# Binding along the strand edge of a universal stress protein

An arginine stands out from one helix of this site, a long, charged side chain beside a mostly nonpolar surface and an exposed β-strand. The target is a universal stress protein from Myxococcia, possibly a single domain of it, and the binder is a 77-residue minibinder.

Target sequence: MLRLLVALDFSDCSPLTLHTALEVAARAAPAELHLMTVIAPDPDDLASMSSSEHACDELRRLVEAERGHHGHSTDVRLQFSAHPGSSPAEIIVAHARAIRADAVVVGTHGRRGLDRLLLGSVAEAVVRHAPCSVLTVKPPLRHVHVD

Starting binder: SKKAFLLAEFKKILPAKYEKHKVTIKATEDGYFEIFDEDGDLMLTAEVYEKKPGAPFKVVFTAHYTEKSAEKALNNN

Folding the sequences together gives this model.
Amino acid sequence: MLRLLVALDFSDCSPLTLHTALEVAARAAPAELHLMTVIAPDPDDLASMSSSEHACDELRRLVEAERGHHGHSTDVRLQFSAHPGSSPAEIIVAHARAIRADAVVVGTHGRRGLDRLLLGSVAEAVVRHAPCSVLTVKPPLRHVHVD
Amino acid sequence: SKKAFLLAEFKKILPAKYEKHKVTIKATEDGYFEIFDEDGDLMLTAEVYEKKPGAPFKVVFTAHYTEKSAEKALNNN
């Protein structure tokens, strides 16, 4: 059974990143798709647990929005997790190892925008350090001049 | 070879039932590949490299979206 890990940060790139991961998983079915997000650490343990539960609910809502656009079922198991931390790439790589992921799916752009960079620092670090193959998802550039 | 490794990784992620309509893999330089669907449209680019000499290969795929294909992906179906 193929295991994919998709890391989402709720940026403008996240819907395309998730769509791509769902398409890959559906083609590889039966498969597991692990959806993760990294959330800011909170010194209050109770607030941190509530933030993790809220983040997983946001991941579920994003999936339901994508699935509402598809007219057929897939044999894809979904797993959701939220990980407090300040080093998203290290957390993504560690989780990929923990689940023995066959591939990691990440967007090339994060919350800060990447108009100034070709590849975001999180994506670059995941590409460099992941224990498996990586699929990066490159959204269209809004202000690219062709000529 | 890097192309044989790429094909193995591609088949692992995109099973044979989706490969009935052959993809075309075009090397542009050593370890860099363009992957086209049966209609001749670019699906993916891939970089295949050794982390160090003699180490297992690693593949980084990039899925490329234009404004048109992104709109179709998010609004279709």

Every structure and outcome here reflects how a predictive model sees the interface, and none comes from an experiment.

At the start, the binder's third strand pairs with the target's backbone from Val134 to Lys138. Binder Leu14, Pro15 and Tyr18 rest against the arginine, Arg27, while the binder's third helix covers target Pro15, Leu16, His19 and Pro140. Each trial makes one or more swaps in the template, meaning the best design so far.

## The two sides of the strand pairing

The opening trial, Y65K, comes out behind the starting design in the prediction. Binder Tyr65, in the loop after the third strand, packs against target Leu16 and Val137 and hydrogen-bonds to Thr20. Lysine keeps the backbone pairing with Lys138 and finds a salt bridge to target Glu23, but it gives up Val137 and the hydrogen bond, and binder Leu74 loses its packing. A charge pair seems a poor exchange for a ring that fills this hollow.

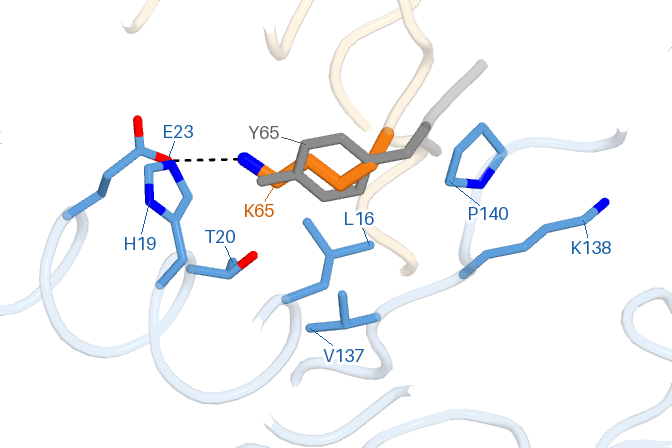
Y65K near target Leu16, Thr20, Glu23 and Val137, with the old side chain in gray, the new one in orange and target residues in blue. Only one of the repeated predictions is pictured each time, with dashes for its possible hydrogen bonds; some don't hold up in repeat predictions, and the text doesn't count them.

With L14D, the prediction puts the design ahead, and it becomes the template. Leucine, in the loop after the binder's first helix, lies against target Arg27. Aspartate only grazes that residue, and binder Tyr18 also loses contact with it. A negative charge may suit the arginine's surroundings, but no salt bridge appears in this model, so the contacts alone do not explain the gain.

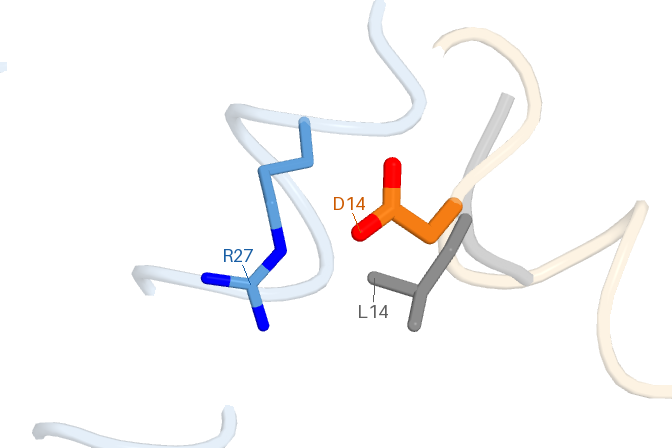
L14D beside target Arg27.

F57W also comes out ahead and is carried forward. Neither ring makes lasting contact with the target from this loop just before the third strand. Nearby, however, binder Tyr49 now packs against target Arg128, and binder Lys51 hydrogen-bonds to His129. The larger ring may act indirectly, by settling this part of the binder.

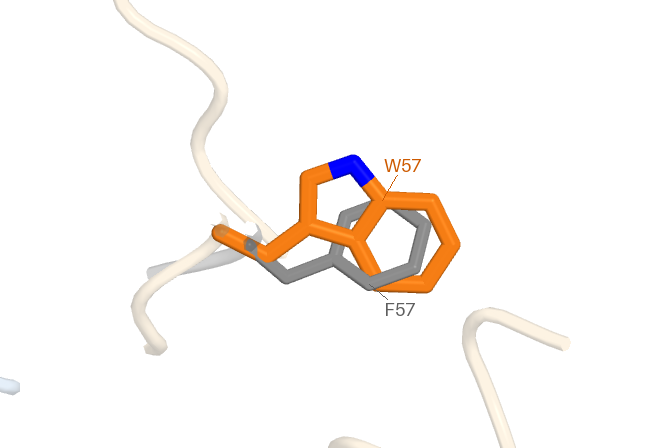
F57W, with no target residue near enough to be drawn.

The next trial combines E9R, K12R and M43E, and the trio moves ahead in the prediction, so all three join the template. In the binder's first helix, position 9 gives up a hydrogen bond to target Ser133, while Arg12 forms a salt bridge with Asp102, which lysine hardly reached. Position 43, in the second strand, stays clear of the target. Binder Asp14 now forms a salt bridge with Arg27 and Ala16 packs against it, although Lys17 brings a like charge close and Ile13 leaves target Val24. The new charge pairs are a plausible cause, but no single swap can be credited.

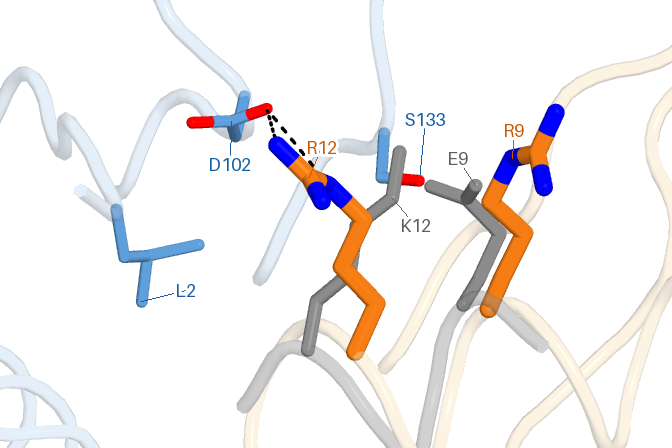
K12R and E9R with target Leu2, Asp102 and Ser133.

## The third strand and its neighbours

H64N falls far behind the template in the prediction. At this position in the binder's third strand, histidine and asparagine alike only brush target Lys138. The changes lie elsewhere: binder Tyr49 and Lys51 stop packing on Arg128, Tyr49 instead hydrogen-bonds to the Val127 backbone, and binder Ala16 leaves Arg27. Histidine may help hold the binder's shape, since its own contact explains little.

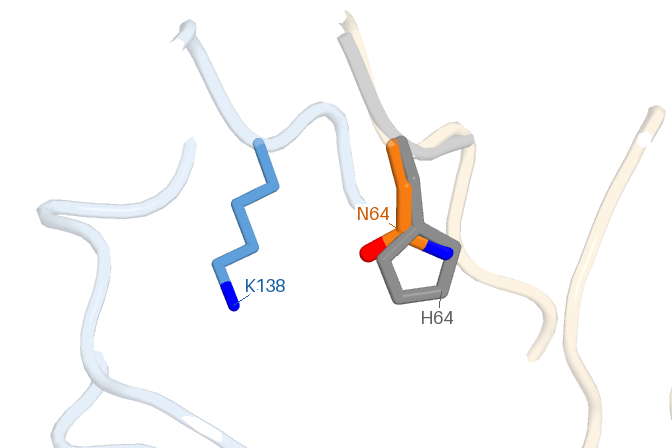
H64N next to target Lys138.

Together, A63R, Y65M and K72R come out well behind. Binder Arg63 keeps the strand pairing, packs on target Thr20 and forms a salt bridge with Glu23. Met65 still touches Leu16 and Val137 but loses the tyrosine's packing on Pro139 and its hydrogen bond to Thr20. Position 72, in the third helix, makes no lasting contact either way. Reaching Glu23 again accompanies a setback, though the loss of the ring is an equally possible cause.

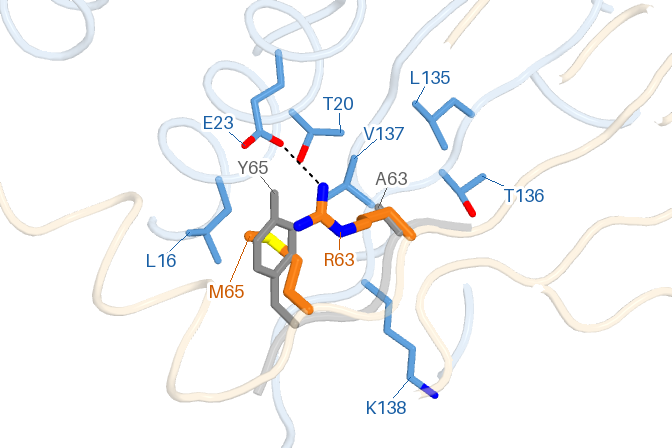
Y65M and A63R among target Leu16, Thr20, Glu23 and the strand from Leu135 to Lys138.

The prediction also leaves the combination of I13L, Y49S and T66V far behind. Binder residue 13 shifts from target Asp102 to Val24, and loop residue 66 remains at the fringe of Pro140. In the second strand, serine cannot replace the packing of Tyr49 on target Val127 and Arg128. That is the most conspicuous loss, but the trial does not isolate it.

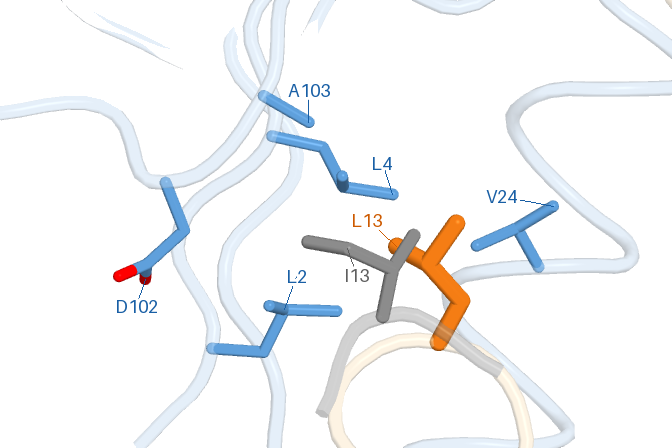
I13L with target Leu2, Val24, Asp102 and Ala103.

Y49W, tried alone, trails by a wide margin. Tryptophan still packs on target Val127 and Arg128, yet across the interface binder Pro15 and Ala16 lose their contacts with Ala28 and Arg27. The bulkier ring may tilt the binder away from that helix.

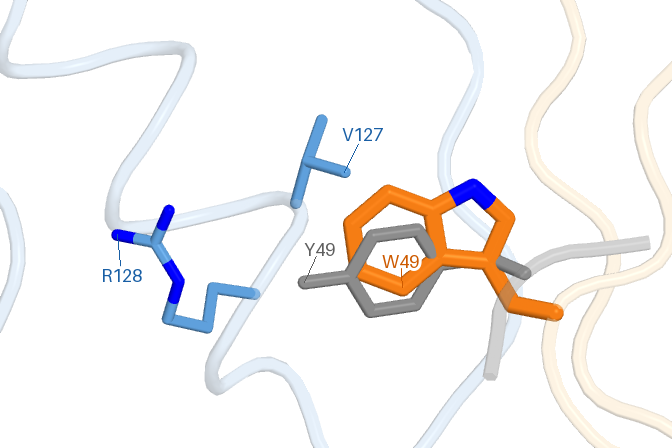
Y49W against target Val127 and Arg128.

R12Q, F61L and Y65F together finish about level in the prediction, and the template stands. Binder Gln12 replaces the salt bridge to Asp102 with a hydrogen bond. Leu61, in the middle of the third strand, keeps the pairing with Val134 and Thr136 and still packs on Leu135. Phe65 retains Leu16 and Val137 without the Thr20 hydrogen bond or the Pro139 contact, which suggests that the ring matters more than its hydroxyl.

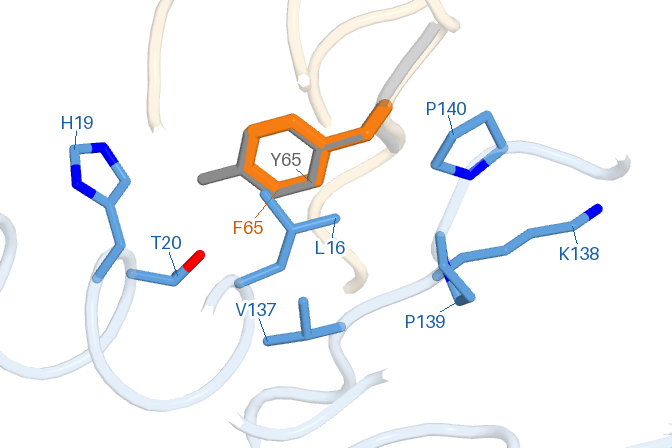
Y65F surrounded by target Leu16, Thr20, Val137 and Pro139.

## The rim and the centre of the site

A trial of R12K, D14L and A16S comes out behind. Binder Lys12 preserves the salt bridge to Asp102, whereas Leu14 abandons the one to Arg27 and packs on target Val24. Ser16, in the second helix, hydrogen-bonds with Arg27, and binder Lys17 pairs with Glu23. These additions apparently fail to offset the losses, which include the contact between binder Pro15 and target Ala28.

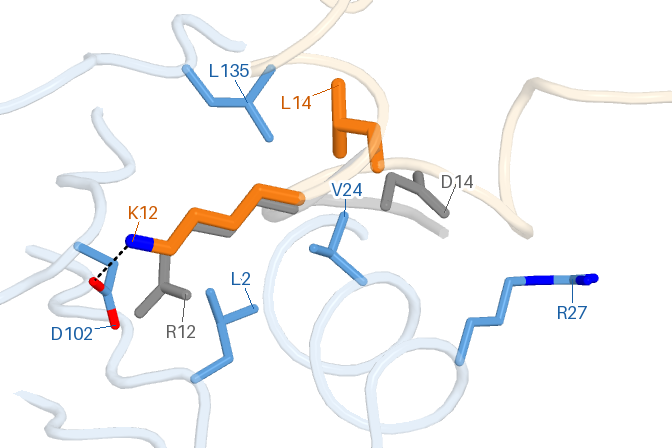
R12K and D14L with target Val24, Arg27 and Asp102.

K51L drops a long way behind in the prediction. From its loop, binder Lys51 packs along target Arg128 and hydrogen-bonds to His129, despite the neighbouring positive charge. Leucine makes no lasting contact, binder Tyr49 loses Val127, and binder Ala16 loses Arg27. The lysine's reach and polar tip seem to outweigh any repulsion.

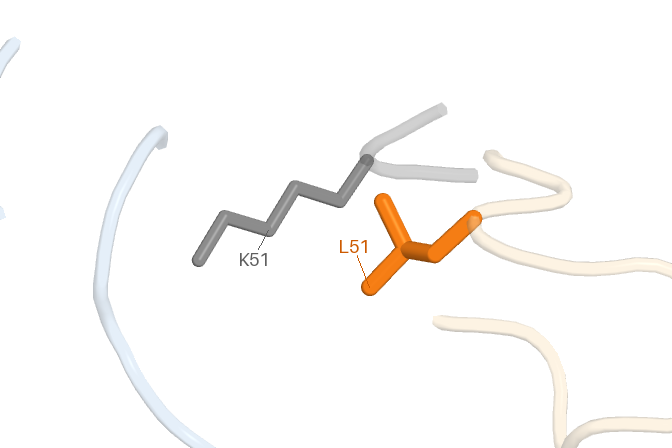
K51L, with the old binder laid onto the new pose and no target residue close enough to be drawn.

On its own, F61L ends up far behind. Leucine keeps the phenylalanine's backbone bonds and its packing on target Leu135, but binder Tyr49 and Lys58 lose their contacts with Arg128. The same swap did no evident harm alongside R12Q and Y65F, so its effect appears to depend on context, for reasons the contacts do not reveal.

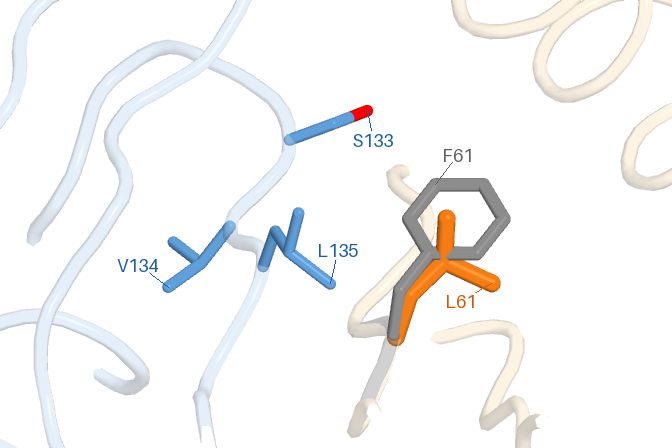
F61L over target Ser133, Val134 and Leu135.

The prediction places D14L alone behind the template. Leucine again trades the salt bridge with target Arg27 for packing on Val24, and binder Tyr65 loses Pro139. This agrees with the earlier gain from L14D and suggests that the swap could account for the setback with R12K and A16S.

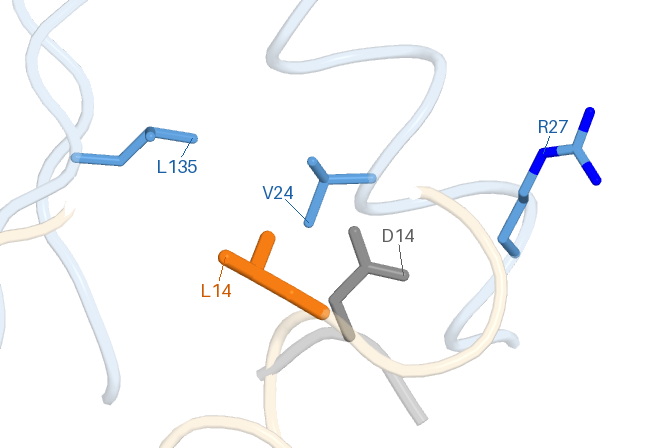
D14L near target Val24, Arg27 and Leu135.

R12N comes out far behind. Asparagine no longer holds target Asp102, and binder Asp14, Pro15 and Ala16 lose their contacts with Arg27 and Ala28. Arginine, lysine and glutamine each reach Asp102 in some design, so asparagine is probably too short to secure this end of the binder.

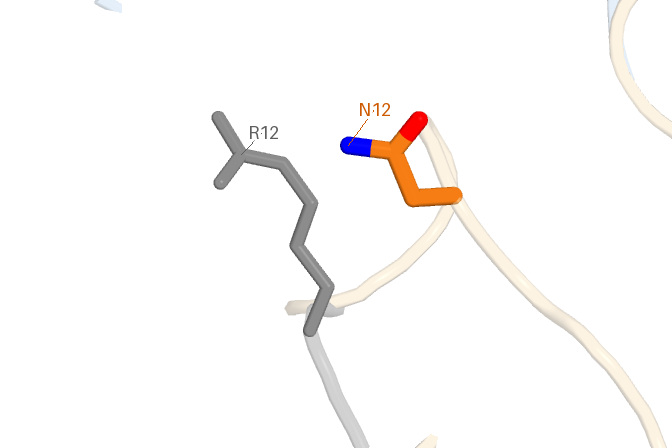
R12N, with the old binder laid onto the new pose and no target residue within drawing range.

L74H likewise lands far behind in the prediction. Leucine, on the binder's third helix, packs against target Pro15 and Leu16, while histidine makes no lasting contact. The more polar ring seems ill suited to this nonpolar patch.

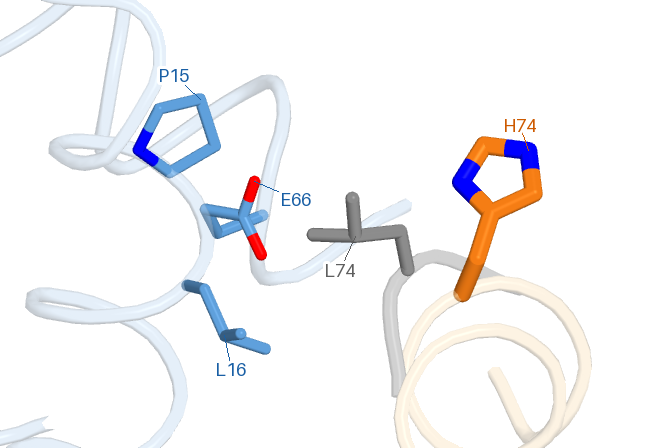
L74H by target Pro15, Leu16 and Glu66.

A63E, K72R and L74F together draw roughly even with the template, which is retained. Binder Glu63 keeps the strand pairing and packs on target Thr20, Arg72 stays off the target, and Phe74 preserves the packing on Pro15 and Leu16. In this combination, at least, position 63 accepts a longer side chain and position 74 another hydrophobic one.

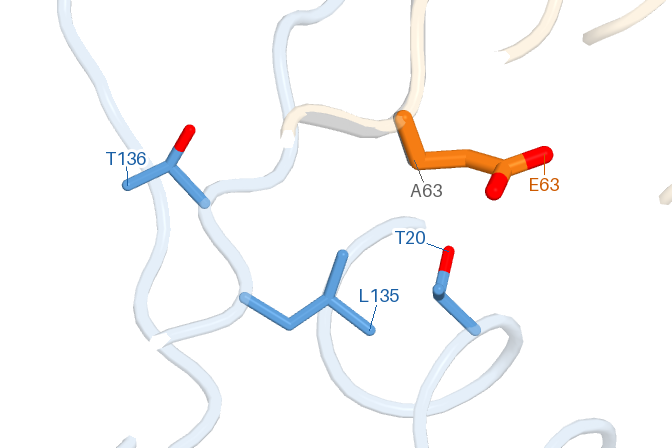
A63E beside target Thr20, Leu135 and Thr136.

## The whole interface

The best design carries E9R, K12R, L14D, M43E and F57W. It comes out far ahead of the start in the prediction, and its interface is modelled with confidence.

Final binder: SKKAFLLARFKRIDPAKYEKHKVTIKATEDGYFEIFDEDGDLELTAEVYEKKPGAPWKVVFTAHYTEKSAEKALNNN

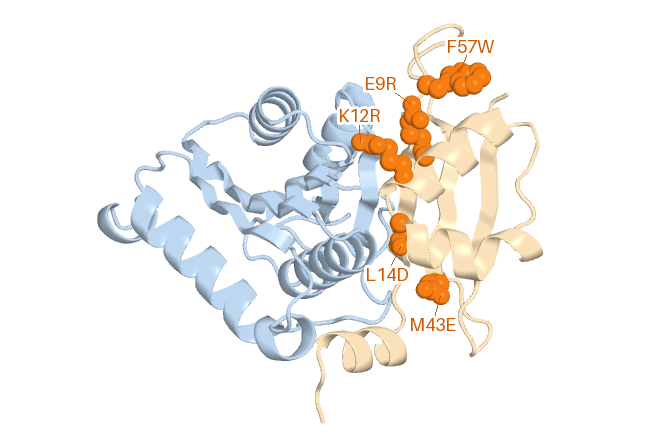
The final complex, with the target in pale blue, the binder in pale orange and side chains that differ from the start as orange spheres.

The predictions favor a binder strand paired with target Val134, Thr136 and Lys138, with phenylalanine the safer choice at binder position 61, over Leu135. On one side, they favor an aromatic ring at position 65 against Leu16 and Val137, and a hydrophobic residue at 74 against Pro15 and Leu16. On the other, they favor a long side chain at 12 that reaches Asp102, preferably arginine, and aspartate at 14 facing Arg27. Binder Tyr49 and Lys51 suit the stretch from Val127 to His129, while Trp57 and His64 appear to help indirectly.

The predictions discourage shortening residue 12 to asparagine, returning leucine to 14, enlarging Tyr49, putting leucine at 51 or histidine at 74, and giving up the ring at 65 for a salt bridge to Glu23. Even a swap that keeps its own contacts can come out behind when contacts elsewhere on the interface loosen.